The target was the transglycosylase SLT domain protein from Filifactor.

Target sequence: MMCIGMLGIVTVIYSPQKYVLYPKRYHEYVLKYAEAYGVEENLIYAVMKAESRFYPYATSSKGAMGLMQVTEGTLDWISEKIDLRIQDPYDIEKNIQAGTWYLSTLQNTFDDIDLIIIAYNAGPGKTKEWMQEGILVPGQSNSSNLPYRETQQYIEKVKKYYTEYNKYYR

Starting minibinder sequence: MSERERRAERNARRRLRALKELNRDMAELVRRHGGDGDDVDDPALASATRAHRASSPESDEQMLRLFARR

Predicted starting complex, target first:
Amino acid sequence: MMCIGMLGIVTVIYSPQKYVLYPKRYHEYVLKYAEAYGVEENLIYAVMKAESRFYPYATSSKGAMGLMQVTEGTLDWISEKIDLRIQDPYDIEKNIQAGTWYLSTLQNTFDDIDLIIIAYNAGPGKTKEWMQEGILVPGQSNSSNLPYRETQQYIEKVKKYYTEYNKYYR
Amino acid sequence: MSERERRAERNARRRLRALKELNRDMAELVRRHGGDGDDVDDPALASATRAHRASSPESDEQMLRLFARR
């Protein structure tokens, strides 16, 4: 009986932190497109948490939309490249598909998790510029040298979430 | 040249090609919709457009070296 009581205590203490702070929301869609595009599920969750905190109707002042904060211009680009027609950018599945595909294109370009995350926020062109200027060096910590405070805070947040997701959900 | 070095060089060329295609495709999207990239409100599209317009053999060579991680 003592083992049951101790298990209950551990479950209460551990489970709320894991399931409340680092949920695997929309897992069926995340799994589907992680597999389709070769992107780690835990990276998708980390980006989604940082972009929207899993709120499907999140909208930024710059017009970024939904779970993975895709913009209309980015959605137009995606629809032309992979014939993905998104009528509602706040649709849970379609938003996850679009953001995951964009992550996959960045992953194919930048073989460094920091650079992939920075490019998701600032764009691949700015990331290239920062590499050429010596601000970003593959394989090194890069967040402290970034000239945009938003991008610096963004990569710090996503890397924290990615670390926690990897801890909880190997 | 070792096999590891040849593989790293092939990977760096693949990544440079992917970067150039990505920036070009985004720039073409902006251009077809009447933009010049400077007043686009999508940071990713804007940065890709500027990087595509600034591309040169010298910038490509520099990126190849950076992607080769030396």

All structures here were modeled, so every effect on binding is a prediction and not a measurement.

The first variant carried the swap Glu9Leu, and predicted affinity fell sharply. Glu9, in the binder's first helix, had no stable contact with the target, and the leucine variant could not be placed reliably on it. The contacts did not explain this loss.

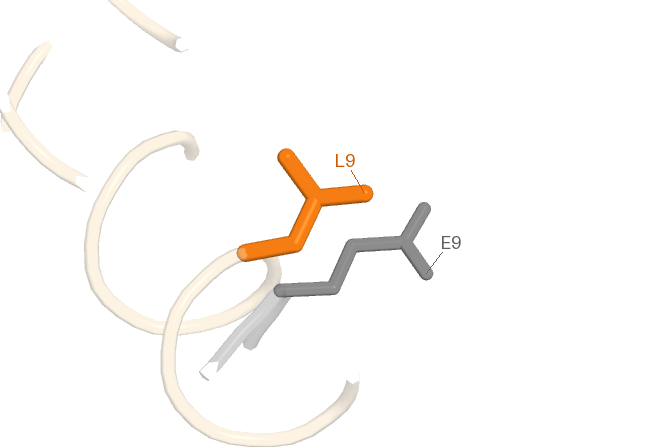
Glu9Leu overlaid on the earlier pose, with the old side chain gray and the new one orange; target residues, blue in other close-ups, were too distant to draw. In every panel, a dashed line is a polar contact in that particular model; some don't hold up in repeat predictions, and the text doesn't count them.

Arg15Glu, also in the first helix, was predicted to bind much worse than the starting design. The arginine had rested against the target's Thr109 and Asp111, whereas glutamate gave no dependable binding pose. An acid placed beside Asp111 may have been repelled.

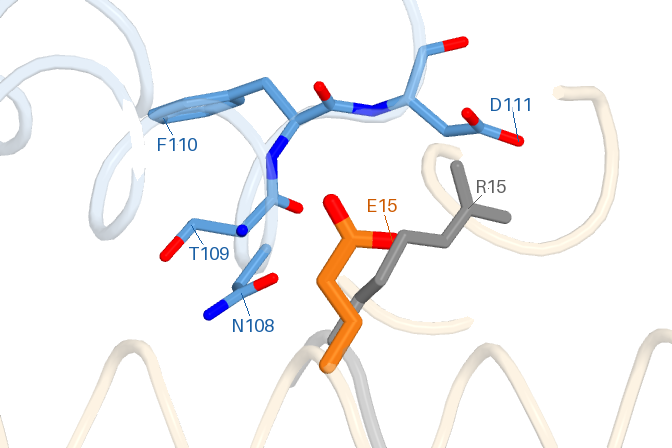
Arg15Glu overlaid on the earlier pose, with target Asn108, Thr109, Phe110 and Asp111.

Leu22Ile and Asn23Lys were tried together, and predicted affinity dropped steeply. Binder Leu22 had packed against target Trp77 and Pro124, while Asn23 only grazed target Pro124, Gly125 and Lys128. The new complex was too uncertain to read. Isoleucine's branching near the backbone might have fitted poorly, or lysine might have been repelled by Lys128, but neither swap was tested alone.

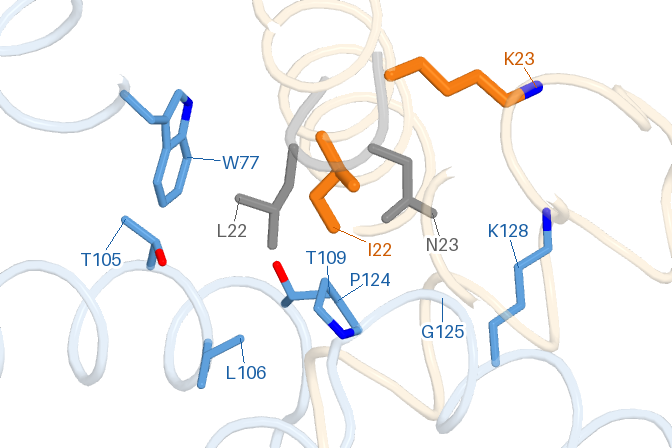
Leu22Ile and Asn23Lys overlaid on the earlier pose, near target Trp77, Pro124, Gly125 and Lys128.

With Leu19Tyr and Pro43Ile, the design was predicted to bind far worse. Binder Leu19 had sat among target Thr109, Phe110, Pro124 and Lys128, and Pro43, in the second helix, had just brushed target Ala122. No reliable pose emerged. Tyrosine may have been too bulky for the leucine's site, though the proline swap could also have contributed.

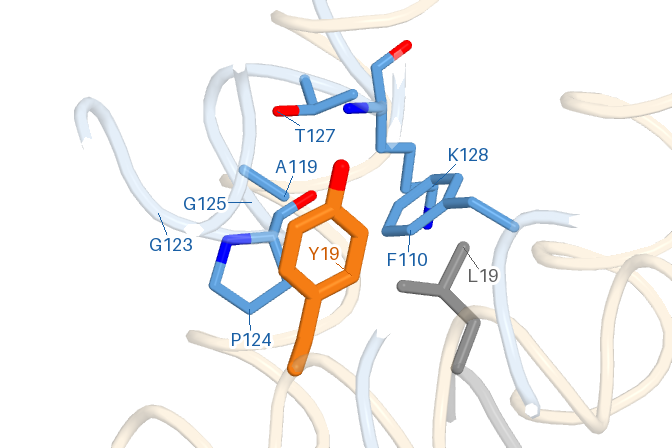
Leu19Tyr overlaid on the earlier pose, near target Phe110, Pro124 and Lys128.

Leu19Asn alone caused a large fall in predicted affinity. Leucine's packing against target Phe110 and Pro124 gave way to an ill-defined complex. Both asparagine and tyrosine brought a polar group to this largely nonpolar site, which suggested that it suited a hydrocarbon side chain of about leucine's size.

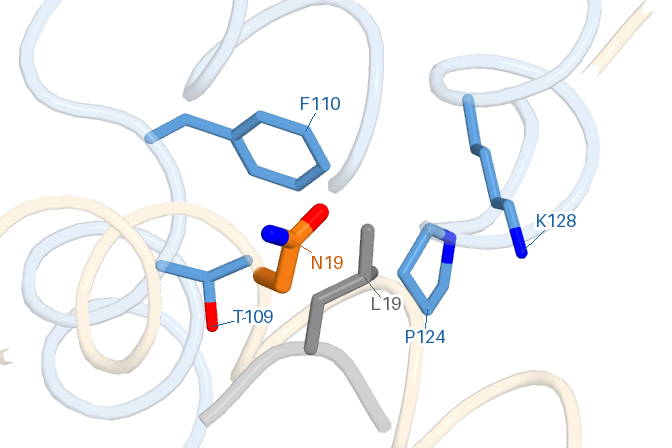
Leu19Asn overlaid on the earlier pose, with target Thr109, Phe110, Pro124 and Lys128.

The Arg15Tyr variant was predicted to bind far worse as well. It had no trustworthy placement to compare with arginine's contacts at target Thr109 and Asp111. Because tyrosine is neutral, repulsion could not account for both losses at this position. Arginine's positive charge or flexible reach probably mattered in itself.

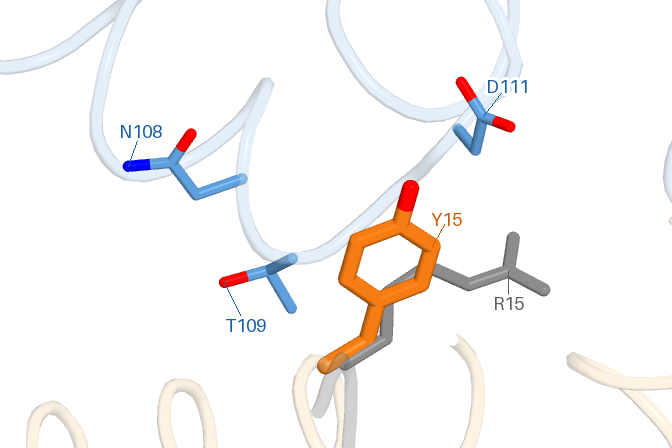
Arg15Tyr overlaid on the earlier pose, with target Asn108, Thr109 and Asp111.

Arg14Glu raised predicted affinity, and this variant replaced the starting design as the current lead. The first-helix arginine had donated a hydrogen bond to the backbone of target Asn108, while glutamate made no lasting target contact. The contacts therefore did not explain the gain. One possibility was that an acid eased repulsion within this arginine-rich helix.

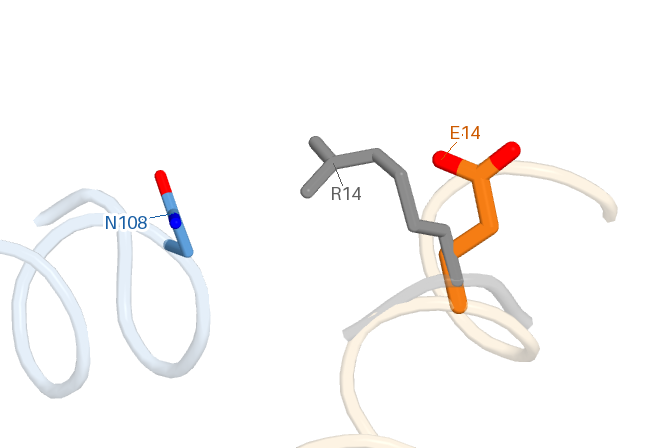
Arg14Glu beside target Asn108.

When Arg31Glu and Ser47Gly were added, predicted affinity rose again, and both were kept in the current lead. Binder position 31, in the first helix, had no regular target contact before or after. In the second helix, Ser47 had packed against target Gly125 and Lys126 and hydrogen-bonded to the latter's backbone; glycine only skimmed target Gly125 and Glu129. Lighter contact offered no clear reason for the gain, and neither swap could be credited separately.

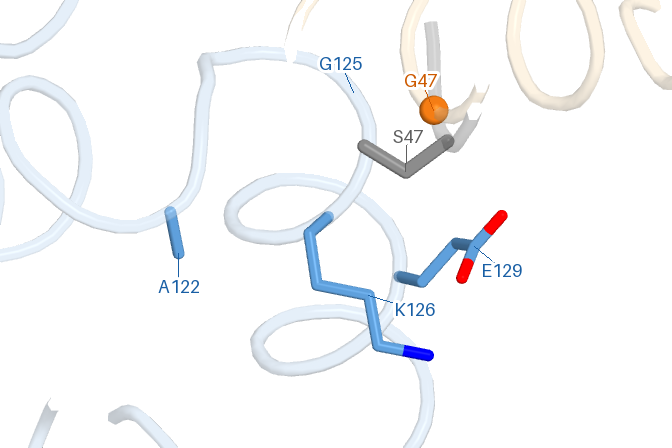
Ser47Gly with target Ala122, Gly125, Lys126 and Glu129.

Asn23Tyr was predicted to bind much worse than the current lead. In that design, binder Asn23 formed a hydrogen bond to the backbone of target Gly125. Tyrosine lay against target Lys128 instead. Binder Asp42 also lost its bond to the backbone of target Thr74, and binder Ala51 lost its packing on Gly125. The ring may have been too large for so close an approach, shifting other parts of the binder.

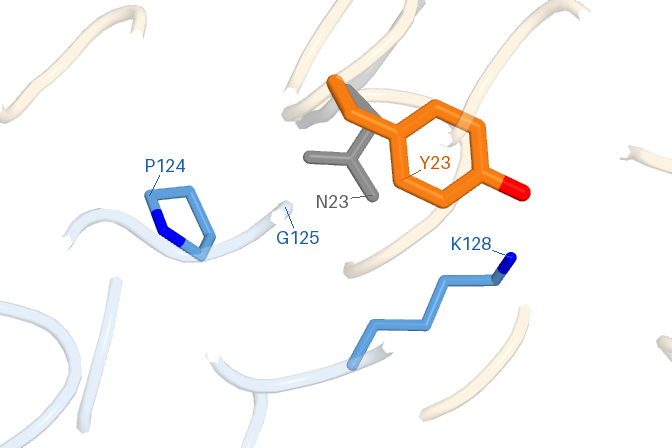
Asn23Tyr with target Pro124, Gly125 and Lys128.

Pairing Arg32Thr with Ala51Ile lowered predicted affinity. Threonine gave up the first helix's salt bridge to target Glu80 and found no other partner. In the second helix, isoleucine kept alanine's contact with target Gly125 and reached Glu129, but lacked its backbone hydrogen bond to target Lys128. Elsewhere, binder Pro43 gained contact with target Ala122, while binder Leu22 and Phe67 came away from target Thr105 and Phe110, respectively, and binder Asp42 lost its bond to the target's Thr74 backbone. Either swap could have been responsible.

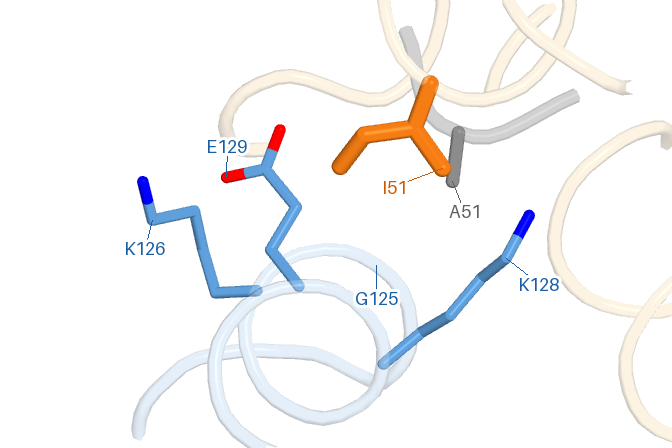
Ala51Ile with target Gly125, Lys126, Lys128 and Glu129.

After Asp25Asn, predicted affinity fell a long way. The aspartate, in the binder's first helix, had touched target Trp77 and formed a salt bridge with target Lys81. With asparagine, the binder's position became uncertain. Since the two side chains are nearly the same shape, the missing negative charge was the likeliest cause.

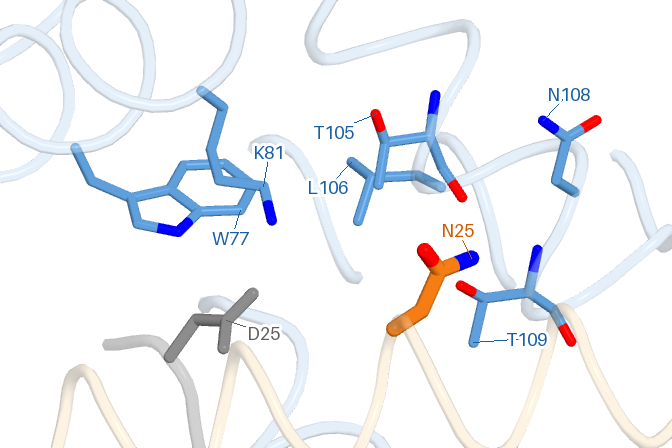
Asp25Asn overlaid on the earlier pose, near target Trp77, Lys81 and Thr105.

Leu29Met combined with Gly47Ser left predicted affinity essentially unchanged, and neither was carried forward. Methionine, in the first helix, packed against target Trp77 just as leucine had. Serine recovered its contacts with target Gly125 and Lys126, including the backbone hydrogen bond. Those contacts may have been worth little, unless the two swaps offset each other.

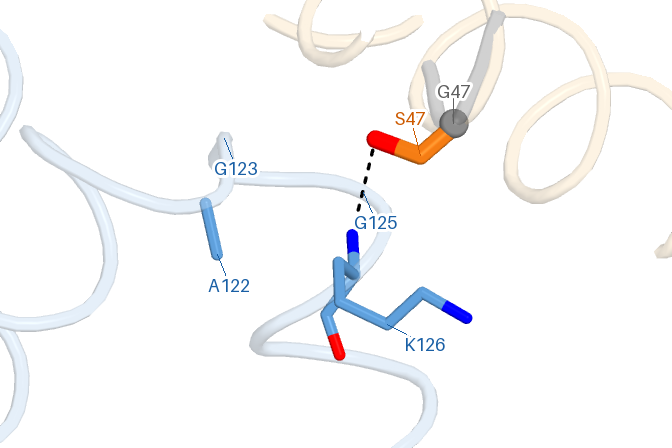
Gly47Ser with target Ala122, Gly123, Gly125 and Lys126.

The Leu29Phe variant was predicted to bind better and became the current lead. Where leucine had touched only target Trp77, phenylalanine spread across Asp76, Trp77 and Glu80. Binder Leu45 also reached Trp77, although binder Arg15 lost its packing and salt bridge with target Asp111. The broad ring probably covered the tryptophan and the carbon portions of the neighboring acids more fully.

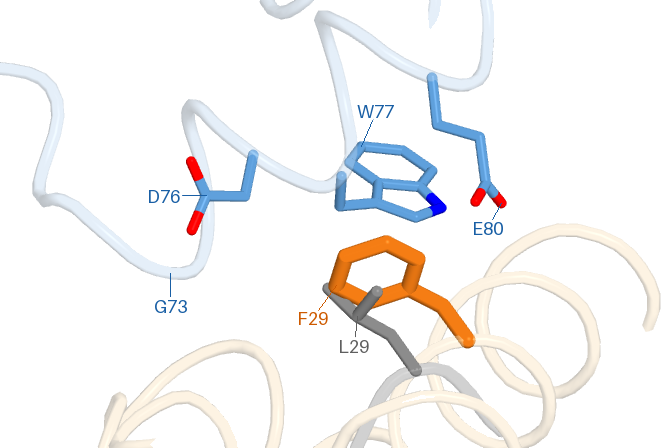
Leu29Phe with target Gly73, Asp76, Trp77 and Glu80.

Phe29Gln made predicted affinity fall. Glutamine stayed in contact with target Trp77 but not with Asp76 or Glu80. Binder Arg15 and Asp25 gained some packing, while binder Leu22 lost target Thr109 and binder Asp42 lost target Gly73. Alongside leucine and methionine, this result suggested that position 29 benefited from a wide aromatic face.

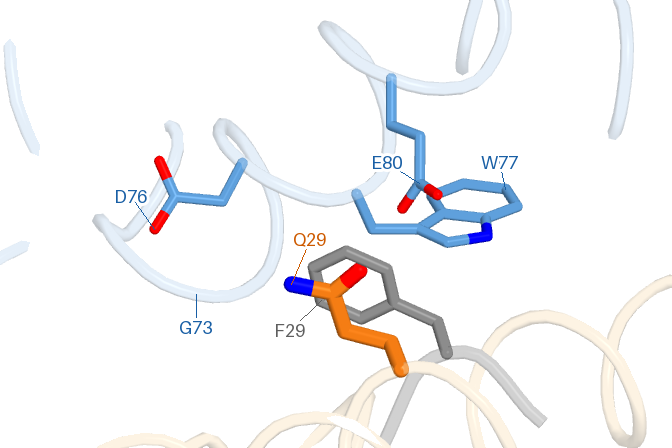
Phe29Gln with target Gly73, Asp76, Trp77 and Glu80.

A variant with Met26Phe and Gln62Met was predicted to bind far worse. In the first helix, phenylalanine kept methionine's contacts with target Trp77 and Pro124 and added Tyr102. In the third, methionine still touched target Gln132 but lacked glutamine's hydrogen bonds to it. Binder Leu45 lost Trp77, while new contacts appeared elsewhere, including a hydrogen bond between binder Ser55 and target Lys128. Crowding around Trp77 and the lost bonds to Gln132 were both plausible causes.

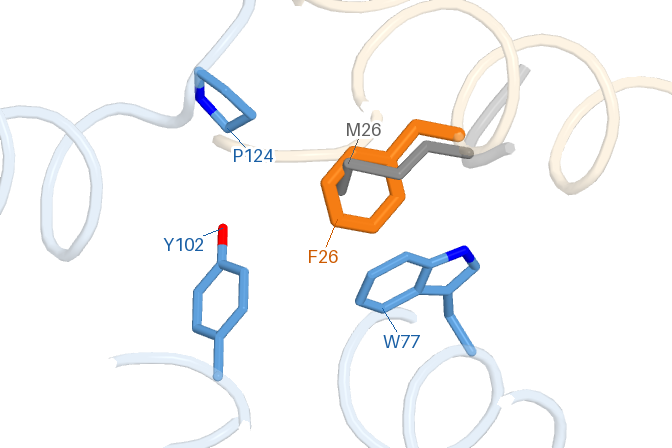
Met26Phe with target Trp77, Tyr102 and Pro124.

With Gln62His, predicted affinity held about level, and the current lead was retained. Histidine packed against target Gln132 without glutamine's hydrogen bonds, and binder Ser59 lost its bond to that residue too. These bonds thus appeared dispensable. That cast suspicion on Met26Phe in the preceding pair, though methionine at position 62 need not have behaved like histidine.

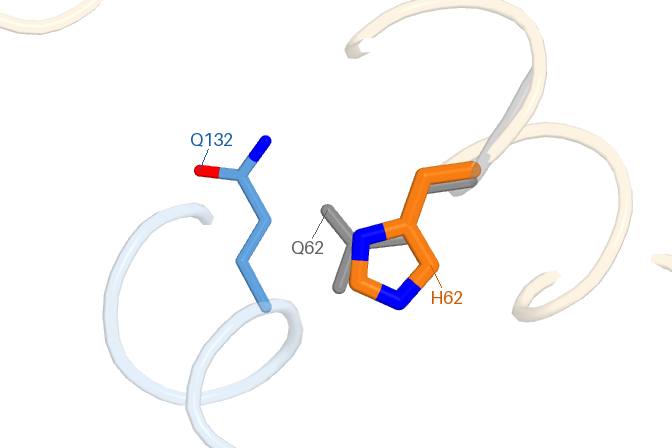
Gln62His beside target Gln132.

Asp42Pro together with Ala51Arg sent predicted affinity sharply down. From a binder loop, Asp42 had hydrogen-bonded to target Thr71 and Thr74 and to the backbone of Gly73 and Thr74, at the start of a target helix. Binder Ala51 had sat against target Gly125 and bonded through its backbone to Lys128. The variant had no convincing pose. Proline cannot cap a helix as aspartate does, and arginine may have been too large or repelled by nearby lysines, but the effects were not separated.

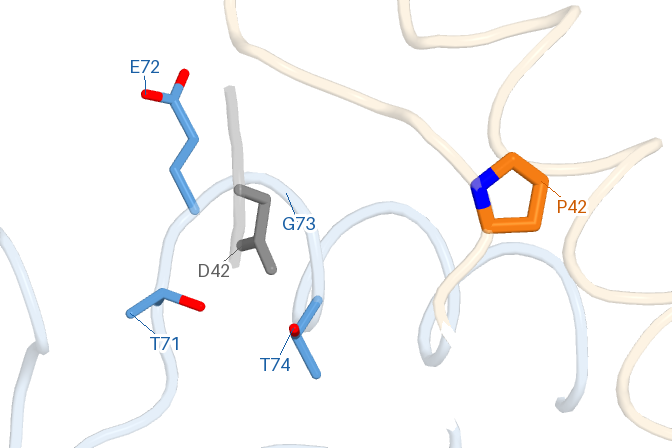
Asp42Pro overlaid on the earlier pose, with target Thr71, Glu72, Gly73 and Thr74.

The best design overall carried Arg14Glu, Leu29Phe, Arg31Glu and Ser47Gly. It was predicted to bind far better than the starting design, and its interface was modeled with confidence.

Final sequence: MSERERRAERNARERLRALKELNRDMAEFVERHGGDGDDVDDPALAGATRAHRASSPESDEQMLRLFARR

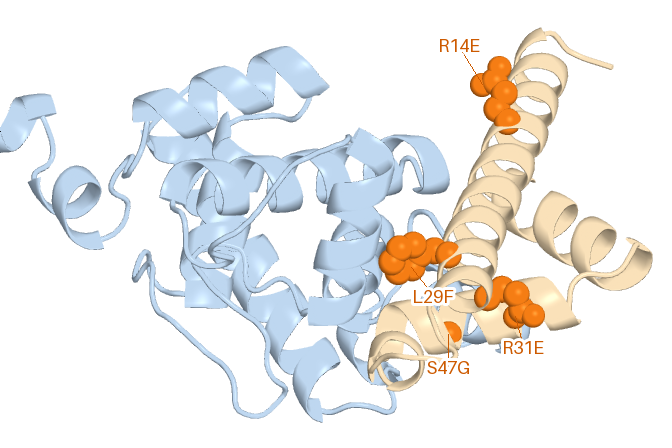
The whole final complex, with the target pale blue, the binder pale orange and the side chains that differ from the start as orange spheres.

The predictions favored a nonpolar face on the binder's first helix: Leu19 against target Phe110 and Pro124, Leu22 and Met26 against target Trp77 and Pro124, and an aromatic ring at position 29 against Trp77. Around this face they favored arginine at binder position 15, a small hydrogen-bonding residue at 23, and an acid at 25 facing target Lys81. Glutamate was preferred to arginine at 14, despite making no stable target contact.

Support for binder Leu22 and Met26 came only from paired swaps, as did that for Arg32 opposite target Glu80, Asp42 capping the target helix, and a small residue at 51. On the binder's third helix, position 62 accepted histidine, while Met63, Leu66 and Phe67 packed around target Met131 but were never varied. The predictions argued against polar residues at binder positions 19 and 29, a bulky ring at 23, and removal of the charge at 15 or 25. They also disfavored leucine at 9, a sign that even positions away from the interface could not be assumed free to change.